# Tuning a nanobody against a 2Fe-2S ferredoxin-type protein

The starting design is a 125-residue nanobody modelled against a 2Fe-2S ferredoxin-type domain-containing protein from a Planctomycetota bacterium.

Target sequence: MSKITVISATETKVAEGNGSLLEVCYDHDLPIPFGCQSGKCGICTVKVVDGKLAETSRSEAAILEAFDCGEGVRLACQAHVAGDVVLEPING

Starting design: QVQLQESGGGLVQAGGSLRLSCAASGRTYSTAGMGWFRQAPGKEREFVATIVWIGGRTYYTDSVKGRFTISRDNAKNTVYLQMNSLKPDDTAVYYCAALNDLLVDYEDEGDYNYWGQGTQVTVSS

Predicted structure:
């Protein structure tokens, strides 16, 4: 189990979880917005403020690079937990 | 099925400001971005600005950079176009548009899947 901290525009919320970040967020009502959940819309974009998530897949990395999202940016719906992490949603 | 409803148009003097709103309803979870196009009388519809959800990235046509700001209120599924320092050349019907998938050419109206009915902006000298 890892400690996941989400710092949104309106609150900071903490949960413990592992595996799919999408599932952890739904299970604990973490304040990250989701839409398509397939990496195609980008609403779930987060900045990794501290720690890291599991290694980015080739497909996720390609779309983030195509839009010049910058270092430390991930699609939460495609990410997996790989230790304690602090996240900041871009759209929420 | 996404429905778009524009509001905030009207008559304003040159140098003035207006804020356009575009409220999205329906299957809004399937959208990846929203933007604005405009059509002046006798001209083709042209790109103004788009915001995409990935990274919160914004894109503007050159003639509005520094004067217009596009933004989104995620809680209301609403996109805004704040228009400052308005010029008579900005007079047009402004259309809200939405796209389902991320695209690399946001100036191409043919790639937008949903359109509003338009709102008139008239800038008098």
């Amino acid at each position: 189990m890892s400690k996941i901290t989400v710092i949104s525009a309106t609150e900071t919320k903490v949960a413990e979880g592992n595996g799919s970040l999408l599932e952890v967020c739904y299970d604990h009502d973490l304040p990250i917005p989701f839409g398509c959940q397939s990496g195609k819309c980008g609403i779930c974009t987060v900045k990794v403020v501290d720690g890291k998530l599991a290694e980015t897949s080739r497909s996720e990395a390609a779309i983030l690079e195509a839009f010049d999202c910058g270092e430390g940016v991930r699609l939460a719906c495609q990410a997996h937990v790989a230790g304690d992490v602090v996240l900041e949603p871009i759209n929420g | 099925q996404v429905q778009l409803q524009e509001s905030g148009g009207g008559l304003v003097q040159a140098g003035g400001s207006l804020r356009l709103s575009c409220a999205a309803s329906g299957r809004t979870y399937s959208t990846a971005g929203m933007g604005w196009f405009r059509q002046a009388p006798g001209k083709e519809r042209e790109f103004v600005a788009t915001i995409v959800w990935i990274g919160g990235r914004t894109y503007y046509t050159d003639s509005v950079k520094g004067r217009f700001t596009i933004s989104r209120d995620n809680a209301k599924n609403t996109v805004y176009l704040q228009m400052n320092s308005l010029k008579p050349d900005d007079t047009a019907v402004y259309y809200c548009a939405a796209l389902n998938d991320l695209l690399v050419d946001y100036e191409d109206e043919g790639d937008y899947n949903y359109w509003g009915q338009g709102t008139q902006v008239t800038v008098s000298s």

Numbering is sequential along each chain, and residues are the binder's unless labelled as the target's. CDR2 supplies most of the interface: W53 rests on target G42 and I43, while I54 meets a largely hydrophobic patch including target I63, F67 and L75. From CDR3, L102 and Y106 also reach target F67.

All structures and binding effects here are computed estimates that await experimental confirmation.

## 1. G55->Q + Y106->A

Q: G55 hydrogen-bonds through its backbone to target T45, and Y106 leans on target F67. Is the G55->Q + Y106->A mutant predicted to bind less or more avidly than the start?

A: Less avidly, and no reliable pose emerges. Either crowding at 55 or losing the aromatic ring could be responsible. The start remains the working design.

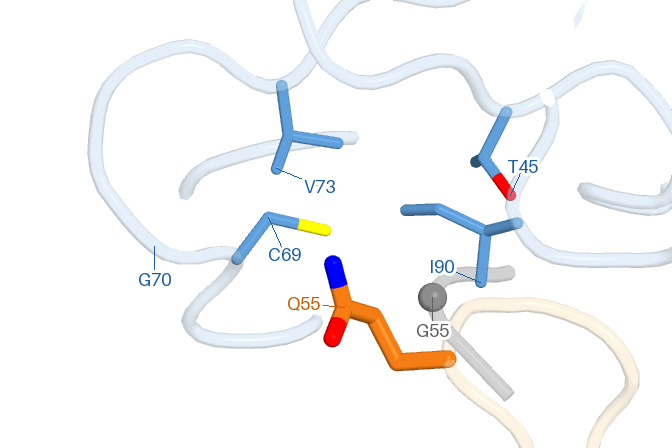
G55->Q, with the old residue gray, the new orange, and target residues including T45, C69 and I90 blue. These views use one predicted model apiece and draw its polar contacts as dashes; the text follows the consensus of the predictions, so the two can differ.

## 2. L103->V

Q: L103, in CDR3, only grazes target F67. Does L103->V improve predicted binding?

A: Yes, it improves, and the change is kept. Valine still only grazes target F67, but V52 now contacts that ring while Y106 leaves it, and L102 gains a backbone-to-backbone hydrogen bond with target K40. The smaller side chain may let the loop settle differently.

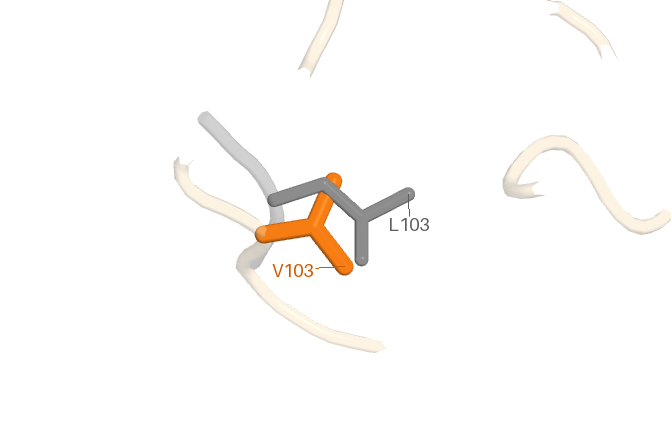
L103->V, with no target residue near enough to draw.

## 3. G55->I + L102->D

Q: G55 bonds to target T45, and L102 lies against target K40, C41, I63 and F67. Would G55->I + L102->D be preferred over the working design?

A: No, the working design is predicted to bind far better. The mutant cannot be placed reliably. Burying a carboxylate in a greasy patch is probably costly, though bulk at 55 may also hurt.

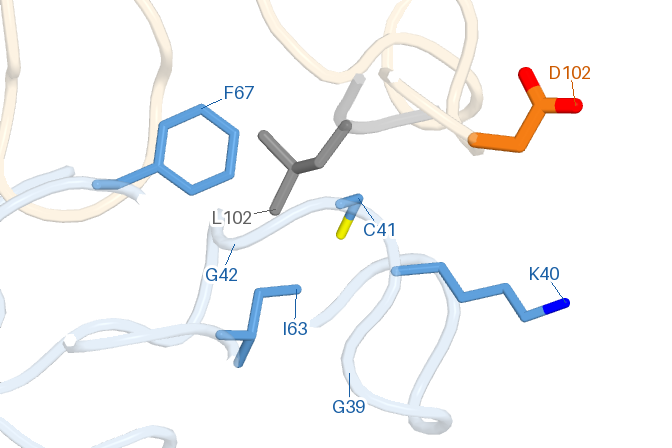
L102->D laid onto the earlier design's pose, near target K40, C41, I63 and F67.

## 4. G56->S + Y106->L

Q: G56, in CDR2, brushes target I90, while Y106 now lacks a lasting contact. Might G56->S + Y106->L be expected to bind more poorly?

A: No, better binding is expected, and both changes carry forward. S56 lightly touches target I90 and N91, and L106 skims target F67. These faint contacts do not reveal which change helps.

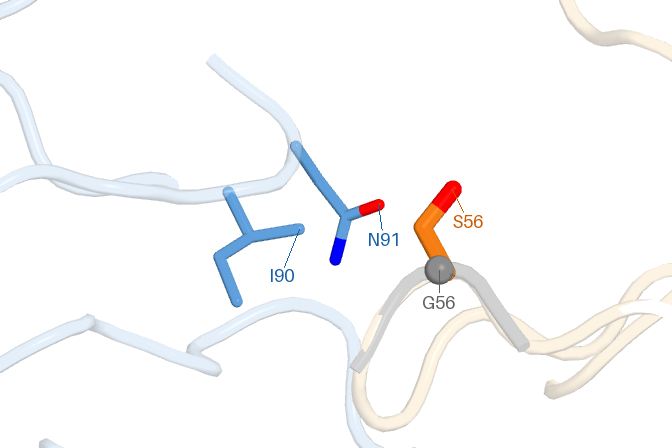
G56->S beside target I90 and N91.

## 5. R57->N + L102->M

Q: R57, in CDR2, lies along target F67, D68 and C69, hydrogen-bonding to the backbone of the first two. L102 spans target K40, C41, I63 and F67. Is predicted binding lower or higher after R57->N + L102->M?

A: Far lower. Methionine retains leucine's contacts, but N57 keeps only the bond to target F67. S56 gains a hydrogen bond to target N91, while Y59 loses one to target F67 and I54 leaves target G42. Losing arginine's reach plausibly hurts, though neither change is isolated.

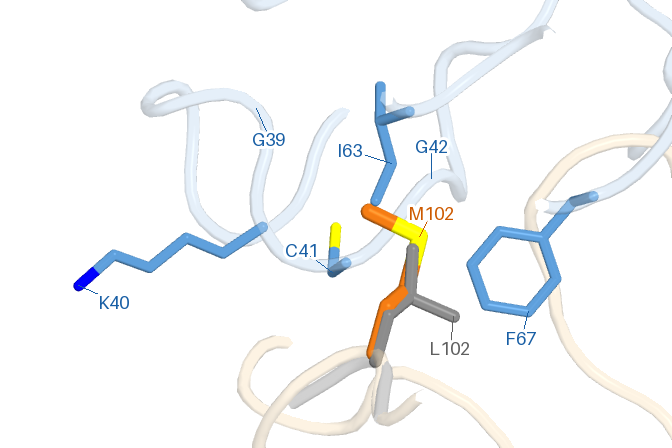
L102->M among target K40, C41, I63 and F67.

## 6. V52->I + I54->L

Q: V52 touches target F67, and I54 nestles among target G42, I63, L64, F67, C69 and L75. Is V52->I + I54->L predicted to bind less or more avidly?

A: Far less avidly. I52 still meets target F67, but L54 misses target L64. R57 stops resting against target F67, although S56 gains a bond to target N91. Both swaps preserve hydrophobicity, so shape probably matters here.

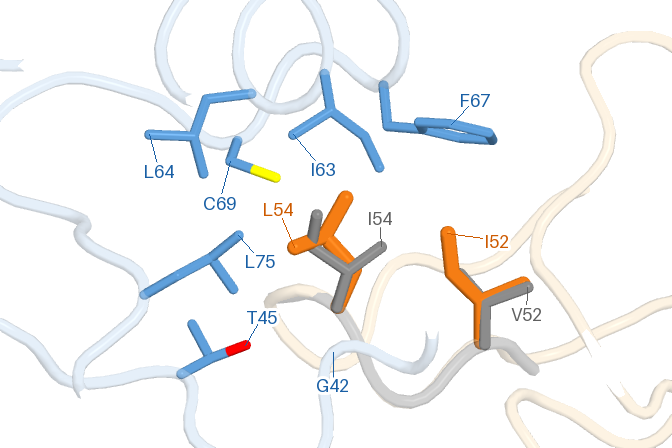
V52->I and I54->L near target I63, L64, F67 and L75.

## 7. G55->R

Q: G55 holds its backbone within bonding distance of target T45. Does G55->R alone improve predicted binding?

A: No, it declines sharply, with no dependable pose. This spot probably needs glycine's small size or unusual backbone freedom.

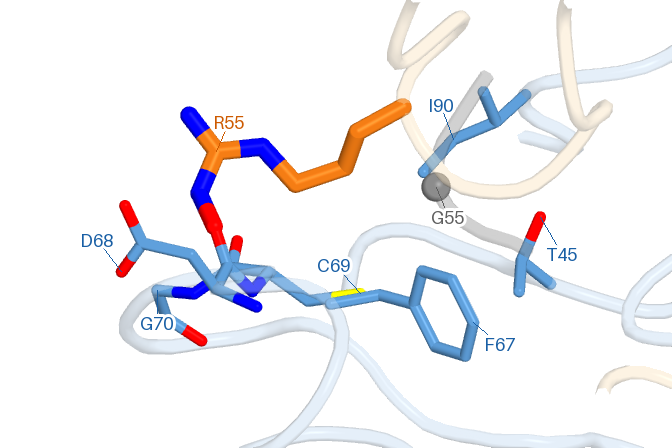
G55->R near target T45, F67, D68 and C69.

## 8. G55->S + L102->I

Q: G55 bonds to target T45, while L102 bonds to target K40 and covers the hydrophobic patch. Would G55->S + L102->I be preferred?

A: No, the working design is modelled to bind far better, and the mutant's placement is uncertain. Even serine may be too much at 55, or isoleucine's branch near the backbone may fit poorly at 102.

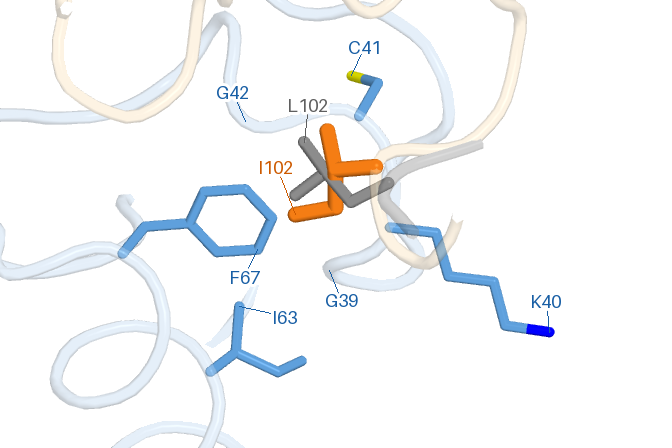
L102->I among target K40, C41, I63 and F67.

## 9. N113->A

Q: N113, in CDR3, makes no consistent target contact. Might N113->A be expected to bind more poorly?

A: No, similar binding is expected. Alanine does not engage the target either, which likely explains the indifference. The working design keeps N113.

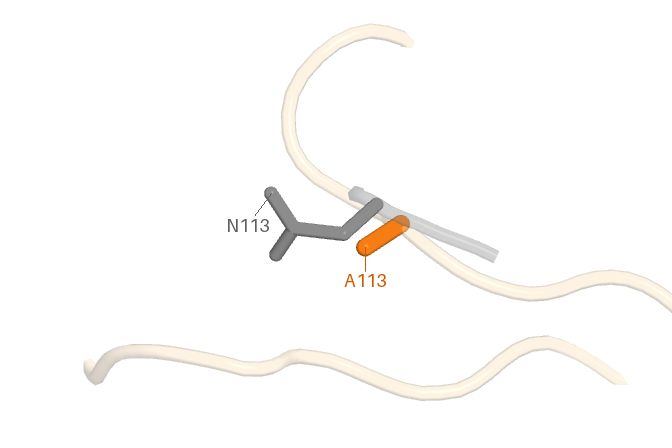
N113->A, with no target residue close enough to show.

## 10. I54->F

Q: I54 sits against the patch around target I63, L64, F67 and L75. Is predicted binding lower or higher after I54->F?

A: Far lower, and no trustworthy pose results. Phenylalanine is hydrophobic too, but its broad, rigid ring probably does not fit.

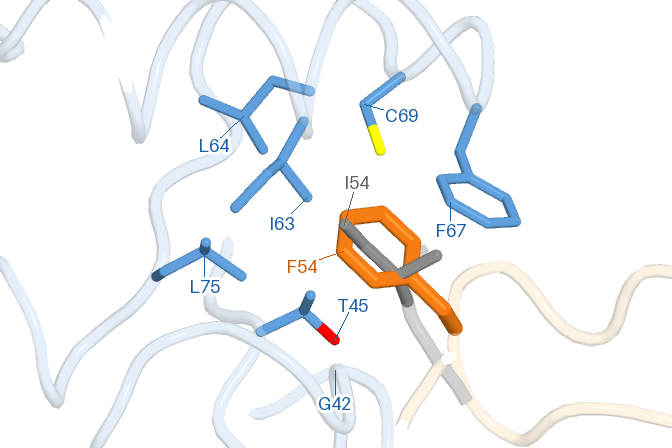
I54->F among target I63, L64, F67 and L75.

## 11. I54->H

Q: I54 also touches target G42 and C69 in that patch. Is I54->H predicted to bind less or more avidly?

A: Far less avidly, again without a reliable pose. A polar ring likely matches neither the shape nor the chemistry of this site.

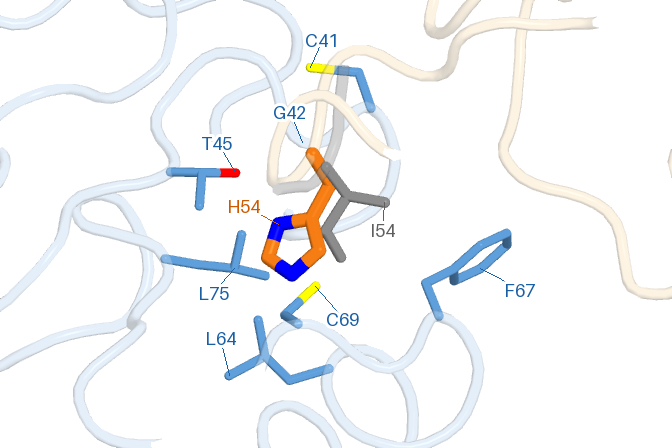
I54->H laid onto the earlier design's pose, near target G42, L64, F67 and L75.

## 12. S56->V

Q: S56 brushes target I90 and N91. Does S56->V improve predicted binding?

A: No, it declines. Yet valine sits more fully against target I90, and framework R72 gains a hydrogen bond to target N91. The contacts leave the decline unexplained.

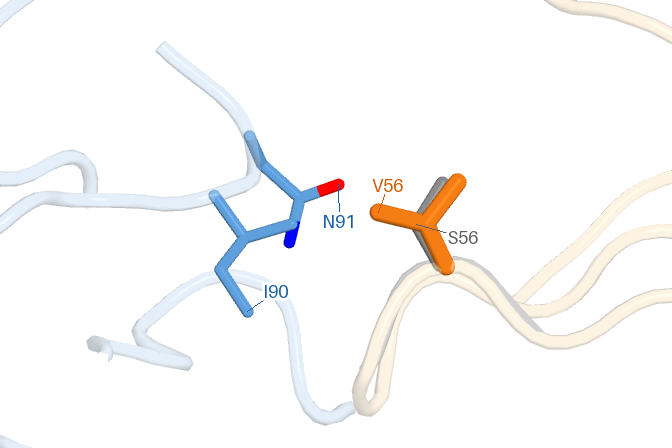
S56->V beside target I90 and N91.

## 13. D101->N + L106->V

Q: In CDR3, D101 grazes target K40 and L106 grazes target F67. Would D101->N + L106->V be preferred?

A: No, the working design is predicted to bind better. N101 still grazes target K40, but V106 loses its contact, L102 leaves target I63, and Y59 loses its bond to target F67. Removing a negative charge near lysine or shortening residue 106 could each loosen the interface.

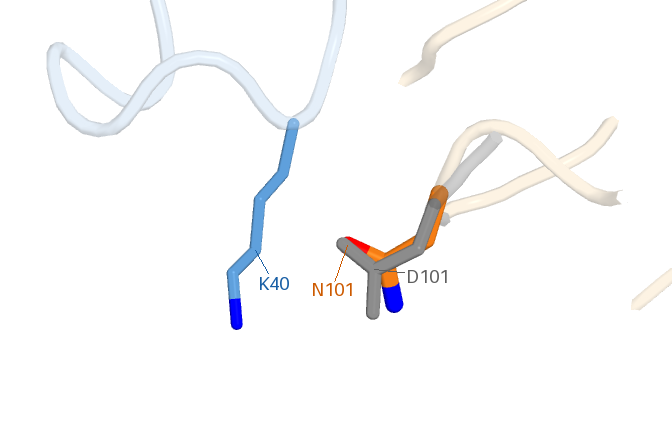
D101->N beside target K40.

## 14. W53->F

Q: W53 covers target G42 and I43, and its backbone bonds to target N91. Might W53->F be expected to bind more poorly?

A: Yes, poorer binding is expected. Phenylalanine keeps the bond and the contact with target I43 but misses target G42, suggesting that the larger ring provides useful coverage.

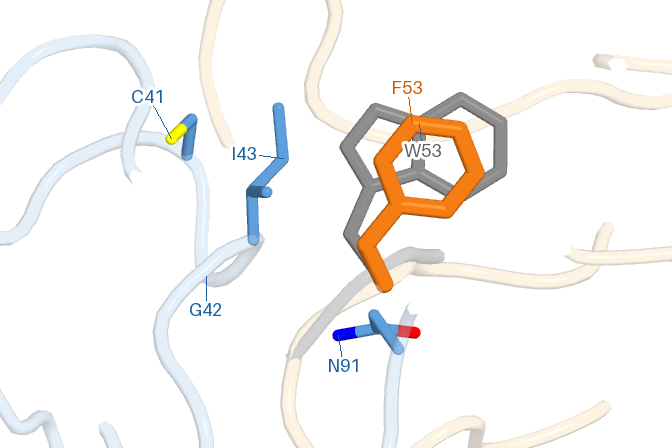
W53->F near target C41, G42, I43 and N91.

## 15. D101->E + D108->N

Q: D101 lightly touches target K40, while D108, also in CDR3, has no regular target partner. Is predicted binding lower or higher after D101->E + D108->N?

A: Higher, and both changes are kept. The contacts stay the same and offer no explanation. Glutamate might place its charge better near target K40, or neutralizing 108 might help indirectly.

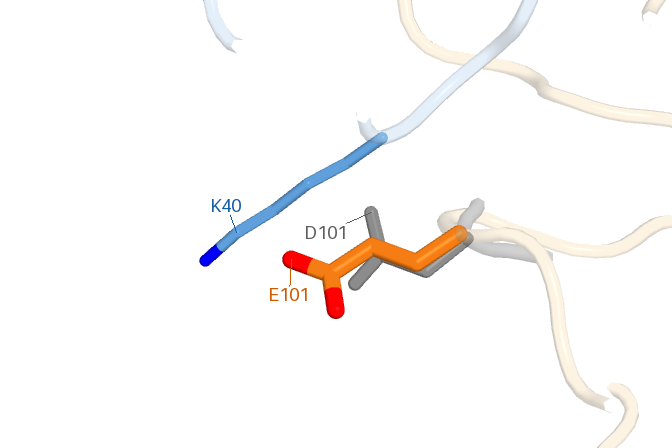
D101->E beside target K40.

## 16. G55->N

Q: G55 still makes its backbone bond to target T45. Is G55->N predicted to bind less or more avidly?

A: Less avidly, so glycine stays. N55 bonds to the backbone of target F67, and I54's backbone takes over the bond to target T45. However, I54 leaves target L64, and R57 no longer lies against target F67 and C69. Accommodating a side chain seems to disturb the neighbours.

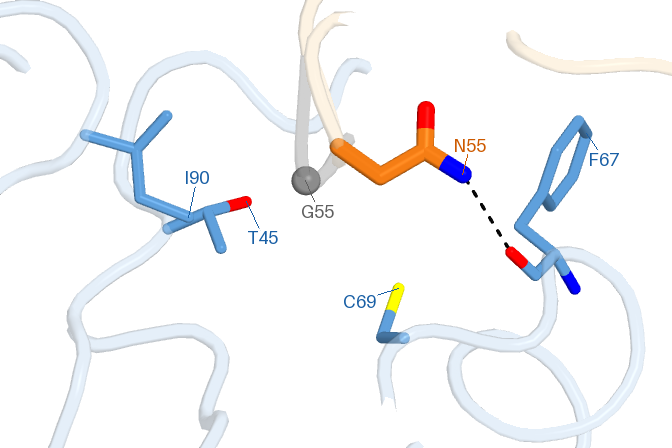
G55->N near target T45, F67, C69 and I90.

## The final design and what the target wants

The best design carries G56->S + D101->E + L103->V + Y106->L + D108->N. It is predicted to bind far better than the start, with moderate confidence in the modelled interface.

Final sequence: QVQLQESGGGLVQAGGSLRLSCAASGRTYSTAGMGWFRQAPGKEREFVATIVWIGSRTYYTDSVKGRFTISRDNAKNTVYLQMNSLKPDDTAVYYCAALNELVVDLENEGDYNYWGQGTQVTVSS

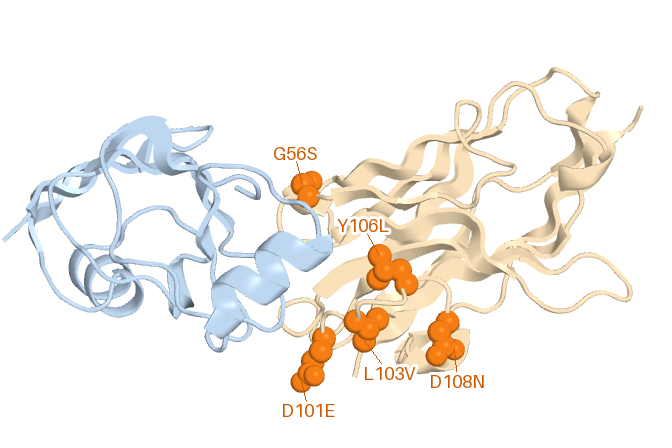
The final complex, with the target pale blue, the binder pale orange and the changed side chains as orange spheres.

The predictions favor a closely fitted hydrophobic core around target F67: isoleucine at 54, valine at 52 and leucine at 102, although the last two were only changed in pairs. They also favor tryptophan's broad ring at 53, glycine at 55 and probably arginine's long reach at 57. Y59 bonds to the backbone of target F67, A32 touches target C41, and framework N74 bonds to the backbone of target N91.

The predicted gains come from the periphery, with serine at 56, glutamate at 101, valine at 103, leucine at 106 and asparagine at 108. Among these, only the valine's benefit is isolated. The predictions argue against side chains at 55, rings at 54, a smaller ring at 53, valine at 56 and, less certainly, a negative charge at 102.